The target was the putative pterin-4-alpha-carbinolamine dehydratase from Rhodospirillum rubrum.

Target sequence: MTDRLDDPALDRQLADHPDWTITSARTALTRSFGFKDFSEAFGFMARVALEAQAQDHHPDWSNSYNRVDITLSTHDSGGLSAKDFALAKAIDRIVG

Starting minibinder sequence: SNKNKSMVIKMKNEKDGYKIIIELKAKSGKEYEKEFDSKNGEKFEDFKERIKKSLKDSGLEDLLELYDFQMKHYTKIYEILYGNQ

The two are predicted to dock like this:
């Protein structure tokens, strides 16, 4: 069984995470982060990786020097679940 | 050789594998871009060496030190995410 959120649940969660952008298909959340340099981007990614491992939920992401692009989705559900928003919350706390 | 150029190494971690994109840009625009996708079941270390060989074969060996530095850091991130699997 999938734990994919329905549209009303998604809307409630999105209201609490205004810095994240939902894709047009409503199957993923995205956010881009800019840092001073690679050292700071790397530190951010390491802290996010530790949270992702602790939550057993991993982002799709890319890094280009000082920029990190994160995409959250729940592949087994075919869309978004509560796990995506839990990780988004932790990421928001990491960036402060 | 790198006075008017920058090299950007992009790493993407995806559910099924990893992708590395290497771009060289002059001030006038993009001069070079290569994209590498991991093969099915390829270990990350083997993937890194395959890319390194491609850089050498492309005459970009003066960039290997920067490549090794960034890939060392990406390897640490990969190990945190997937190191016990």

All structures and outcomes described here came from computational predictions of the binding interface, and none was measured.

Step 1 made the binder mutation E61S, and predicted binding was unchanged. Glu61 sat in the binder's second helix without any lasting contact with the target, and serine made none either. The starting design remained the current lead.

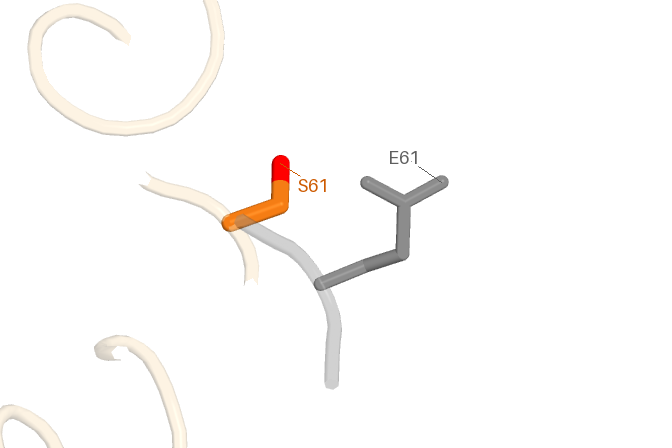
E61S with no target residue near enough to draw, in the close-up scheme of gray for the old side chain, orange for the new and blue for target residues. Each close-up shows one of several predicted models, with close polar atoms joined by dashes; a bond that most other predictions lack is treated as absent in the text.

In step 2, M11N was predicted to be tolerated. Met11, on the binder's first strand, only grazed target Trp61, Ser62 and Asn63, and the smaller, polar asparagine did the same. With so little contact, side-chain character seemed to matter little here. The mutation was not kept.

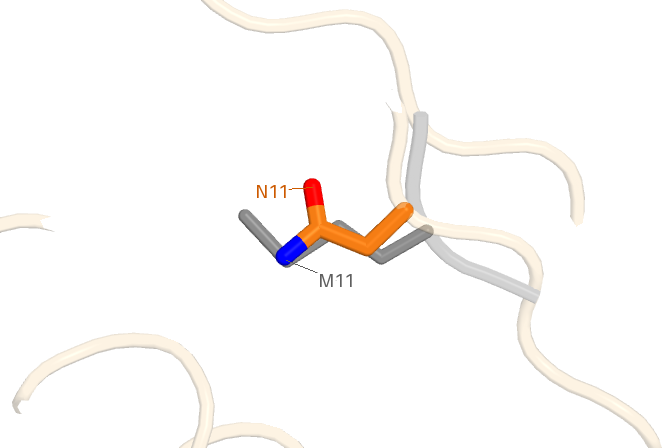
M11N, with no target residue close enough to be shown.

F69N, in step 3, left predicted binding unchanged. Phe69 in the second helix had rested against target Phe38, whereas asparagine made no persistent contact. The salt bridge from binder Lys15 to target Asp76 also disappeared. Neither interaction appeared essential in this design, and the current lead stayed as it was.

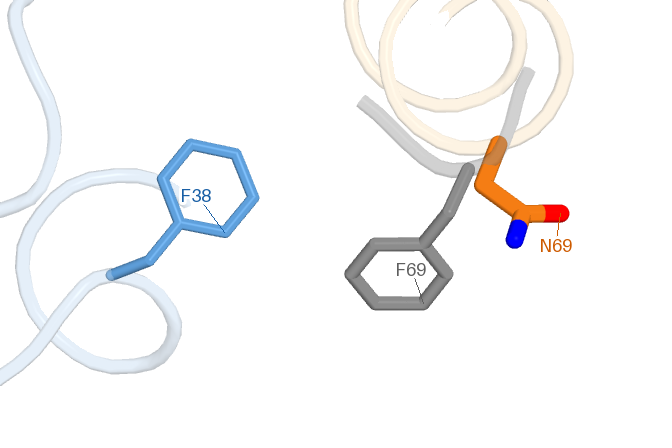
F69N beside target Phe38.

Step 4 combined S54E + Q70E + Y74Q and was predicted to be severely damaging. Ser54 in the first helix and Gln70 in the second had made no stable target contacts, while Tyr74 had lain against target Asn63 and hydrogen-bonded to it. The variant could not be placed reliably on the target. Losing the tyrosine ring was a plausible cause, since glutamine can hydrogen-bond but offers less packing surface, although this step did not separate the mutations.

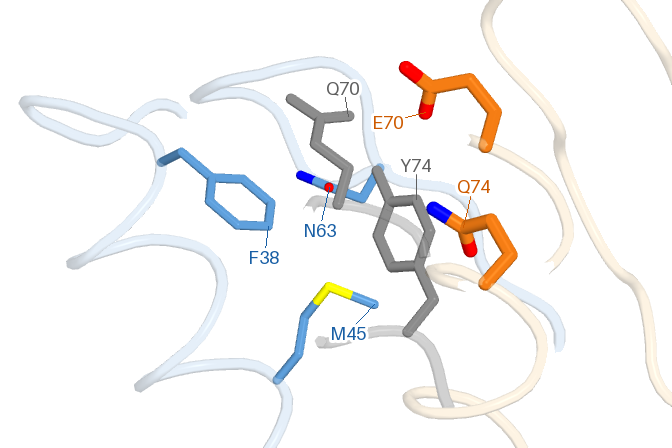
Y74Q and Q70E with target Phe38, Met45 and Asn63.

With L81D in step 5, predicted binding was greatly reduced. Leu81, near the end of the second helix, had packed against target Ala49 and His58 and formed a hydrogen bond to His58 through its backbone. No dependable binding mode emerged with aspartate. A short, charged side chain probably could neither fill the leucine's space nor make up for the water it would lose there.

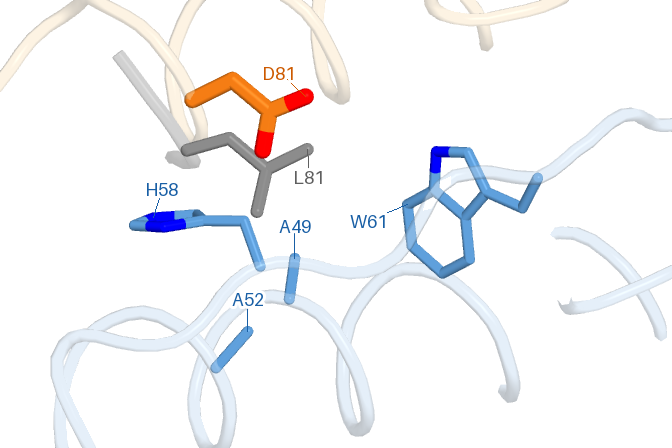
L81D overlaid on the earlier design's pose, with target Ala49, Ala52, His58 and Trp61.

Step 6, N13K + E14K + I77A, was predicted to be highly damaging. On the first strand, Asn13 had lightly brushed target Asp60 and Trp61, and Glu14 had brushed Asp60. Ile77 in the second helix had been much more engaged, nestling among target Phe42, Met45, Ala46 and Trp61. The variant's position on the target was uncertain. Alanine would leave much of that hydrophobic pocket empty, but the added lysines could also have contributed.

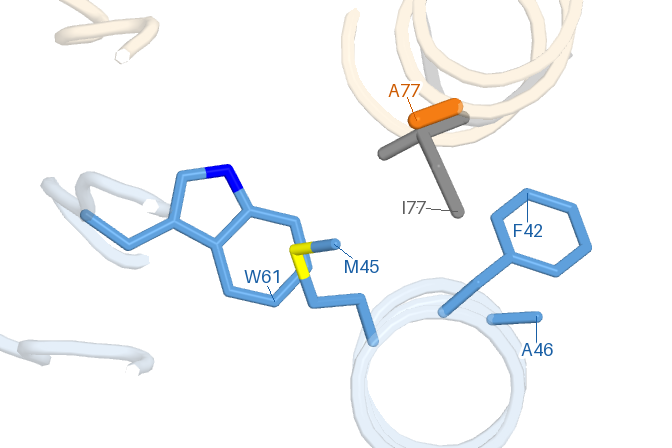
I77A superimposed on the earlier design's pose, among target Phe42, Met45, Ala46 and Trp61.

Predicted binding was sharply reduced by K15M + K76A + I77S in step 7. Binder Lys15, in a loop, had touched target His75 and paired with target Asp76, while binder Lys76 had leaned on Phe42. The model found no convincing arrangement for this variant. Methionine could not form the salt bridge, but step 3 had lost that interaction harmlessly. Suspicion therefore fell more on the helix mutations, particularly the small, polar serine in place of Ile77, though none was isolated.

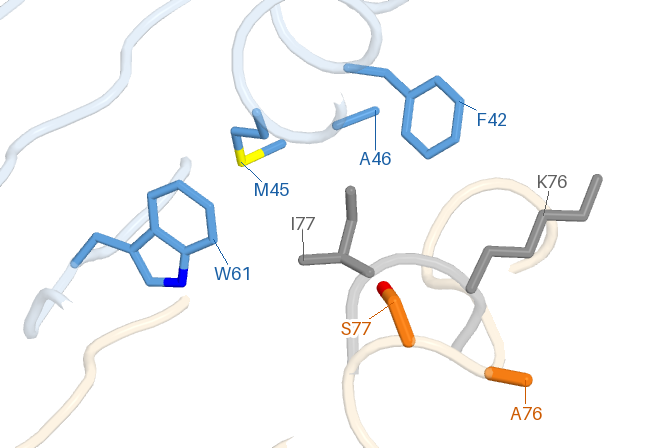
I77S and K76A laid over the earlier design's pose, with target Phe42, Met45, Ala46 and Trp61.

Step 8 tested I77K alone, which was predicted to be strongly damaging. The isoleucine's fit among target Phe42, Met45, Ala46 and Trp61 gave way to a complex that could not be modelled with confidence. Lysine has a long hydrocarbon stem, but its charged tip is costly to bury. Together with the alanine and serine variants, this suggested that binder position 77 needed both bulk and nonpolar character. The starting design was still the current lead.

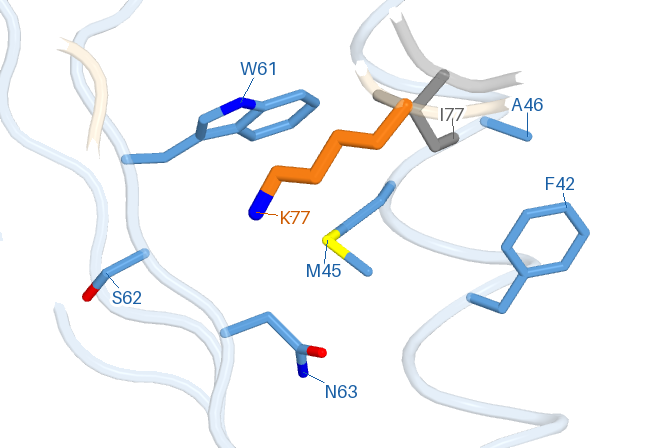
I77K overlaid on the earlier design's pose, with target Phe42, Met45, Ala46, Trp61, Ser62 and Asn63.

K12F + N13I + H73V, in step 9, was predicted to be tolerated. Binder residues 12 and 13 had only skimmed the target's strand. Now Phe12 lay against Ser62, and Ile13 lay against Trp61 with a hydrogen bond between their backbones. Val73 kept the histidine's contacts with target Phe38 and Phe42. Binder Glu14 and Lys15 engaged target Asp60, while binder Val8 left Ser64. The added contacts brought no net predicted gain, and the mutations were not carried forward.

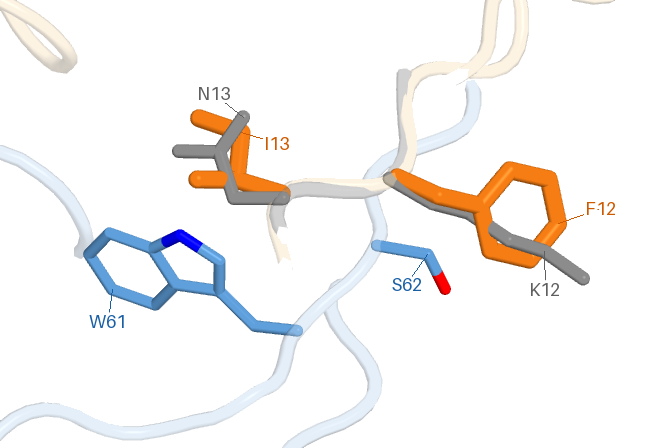
N13I and K12F next to target Trp61 and Ser62.

In step 10, Q70E on its own was predicted to be highly advantageous. Where glutamine had made no sustained contact, Glu70 settled against target Phe38. Farther away, binder Asn13 gained hydrogen bonds to target Asp60 and the backbone of His58, while the Val8 contact with Ser64 and the Lys15 salt bridge were lost.

Glutamate and glutamine are nearly the same size and no new salt bridge appeared, so the benefit may have come from a shift in how the whole binder sat. The result also pointed to S54E, Y74Q or the combination as the problem in step 4. This variant became the current lead.

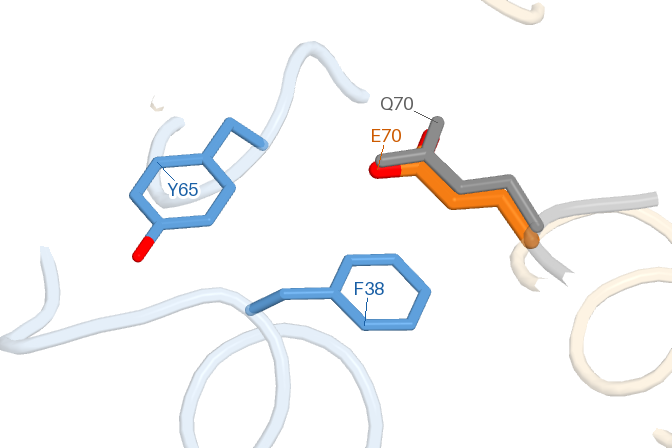
Q70E with target Phe38 and Tyr65.

Step 11 introduced N4D + E70R + K76L, and predicted binding was reduced. Loop residue 4, previously unengaged, now touched target Tyr65. Arg70 kept the Phe38 contact and added hydrogen bonds to Asn63, including its backbone, while Leu76 met Phe42 as lysine had. Binder Lys5 also reached target Ser64 and Tyr65, and Val8 returned to Ser64.

However, binder Asn13 lost its hydrogen bond to Asp60, Tyr74 came off Phe38, and Leu81 came off Trp61. Gains at one end of the site may have cost a better fit elsewhere, though no single mutation could be blamed. The Q70E design remained the current lead.

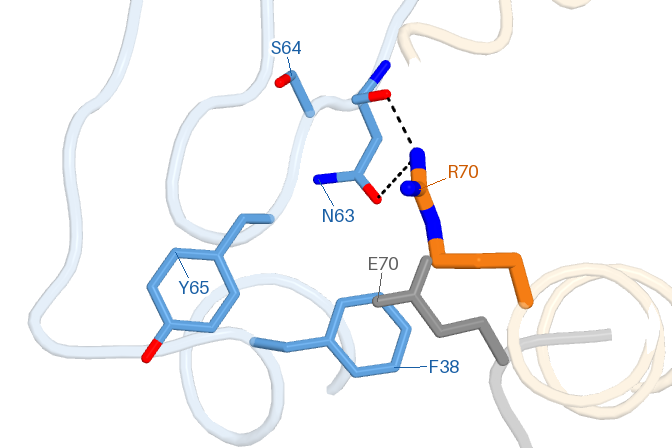
E70R with target Phe38, Asn63, Ser64 and Tyr65.

D16G, in step 12, was predicted to be very damaging. Neither aspartate nor glycine at this binder loop position held a contact with the target, so the contacts did not explain the result. Glycine may have loosened the loop next to the strand carrying Asn13.

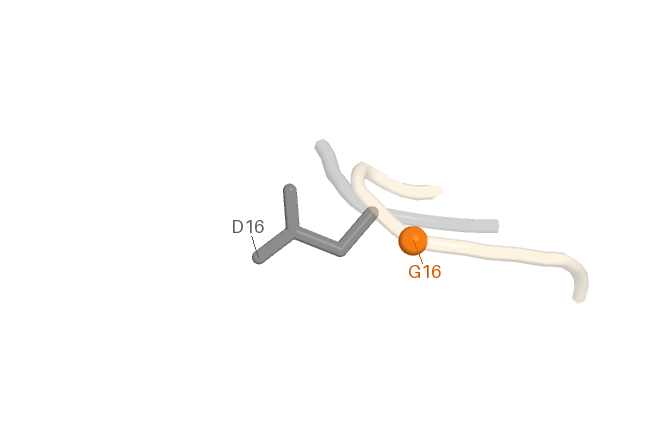
D16G, with no target residue within drawing range.

Predicted binding was markedly reduced by I9K in step 13. In the current lead, Ile9 on the first strand formed a backbone-to-backbone hydrogen bond with target Asn63. The lysine variant had no reliable placement. Lysine has the same backbone groups, so the cause was probably indirect: isoleucine's branched, nonpolar side chain favors strand geometry and may have held the strand in position for pairing.

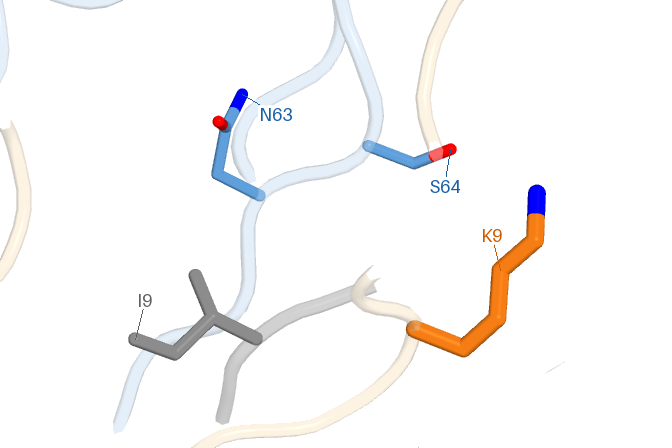
I9K overlaid on the earlier design's pose, beside target Asn63 and Ser64.

Step 14, L81P, was predicted to be severely damaging. Leu81 in the current lead contacted target Ala49, His58 and Trp61 and kept its backbone hydrogen bond to His58. With proline, no trustworthy complex was obtained. Its ring lacks leucine's reach and removes the backbone NH, so it probably compromised both the packing and the end of the helix.

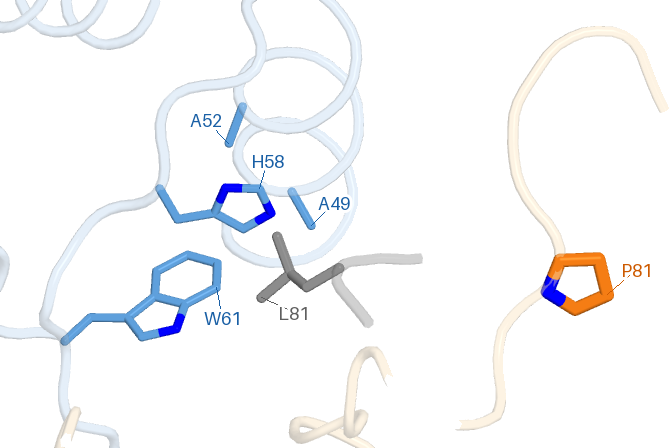
L81P superimposed on the earlier design's pose, with target Ala49, Ala52, His58 and Trp61.

With L81I in step 15, predicted binding was greatly reduced. Isoleucine retained only the contact with target Ala49, giving up His58, Trp61 and the backbone hydrogen bond. Binder Asn13 also lost its bonds to His58 and Asp60, although Tyr74 picked up target Met45. Isoleucine is as large and about as hydrophobic as leucine but branches closer to the backbone, which suggested that this pocket selected for shape as well as chemistry. The current lead was retained.

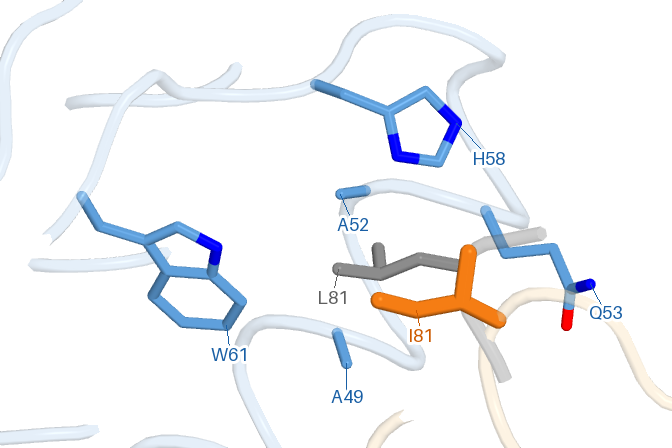
L81I with target Ala49, Ala52, Gln53, His58 and Trp61.

Step 16 made V8T + H73A + K76L, and predicted binding was improved. Val8 had only grazed target Asn63 and Ser64, whereas the similarly shaped Thr8 formed a hydrogen bond to Ser64. Ala73 still touched target Phe38 and Phe42, and Leu76 still touched Phe42, while binder Lys12 lost its contact with Asp60.

Nonpolar side chains that favor helices plausibly suited those aromatic rings better than histidine and lysine had. Credit could not be assigned to any one mutation, especially as K76L had also been part of the setback in step 11. This variant became the current lead.

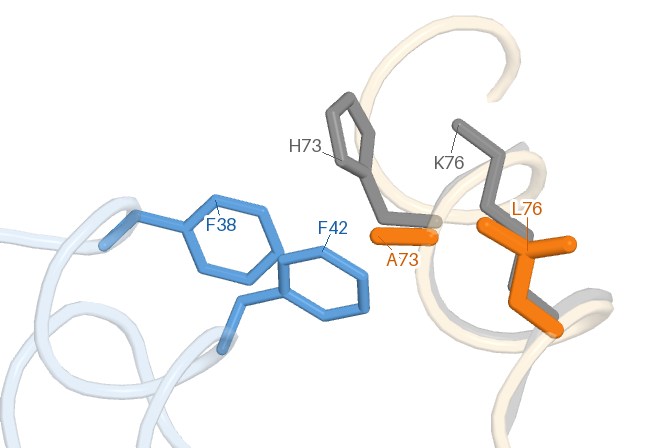
H73A and K76L against target Phe38 and Phe42.

The best design overall was therefore V8T + Q70E + H73A + K76L, with a confidently modelled interface and predicted binding far better than at the start.

Final sequence: SNKNKSMTIKMKNEKDGYKIIIELKAKSGKEYEKEFDSKNGEKFEDFKERIKKSLKDSGLEDLLELYDFEMKAYTLIYEILYGNQ

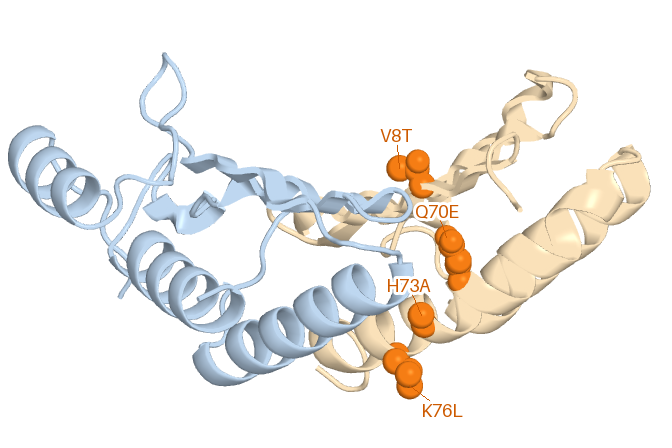
The whole final complex, with the target in pale blue, the binder in pale orange and side chains that differ from the start as orange spheres.

For this target, the predictions favored a helix covering its hydrophobic surface and a strand pairing with its own strand. On the binder's helix, the clearest preferences were a bulky nonpolar residue such as Ile77 against target Phe42, Met45, Ala46, Ala49 and Trp61, and leucine specifically at position 81 against Ala49, His58 and Trp61. Glutamate was favored over glutamine at position 70, beside target Phe38. Binder Ala73 and Leu76 suited the target's phenylalanines as part of a combination. Binder Tyr74, against Phe38 and Asn63, and Ile80, against Ala49 and Leu50, also contributed contacts, though neither was tested alone.

On the binder's strand, the predictions favored backbone pairing from Ile9 to target Asn63 and from Met11 to Trp61. They also favored polar partners at either end, with Thr8 bonding to target Ser64 and Asn13 bonding to Asp60 and the backbone of His58 and Pro59. Binder positions 11, 61 and 69 each accepted a polar replacement in the starting design. The changes to avoid were lysine at 9 or 77, probably small residues at 77, aspartate, proline or isoleucine at 81, and glycine at 16. Extra contacts alone did not improve predicted binding, and preserving the fit around Ile77, Leu81 and the paired strand appeared to matter more.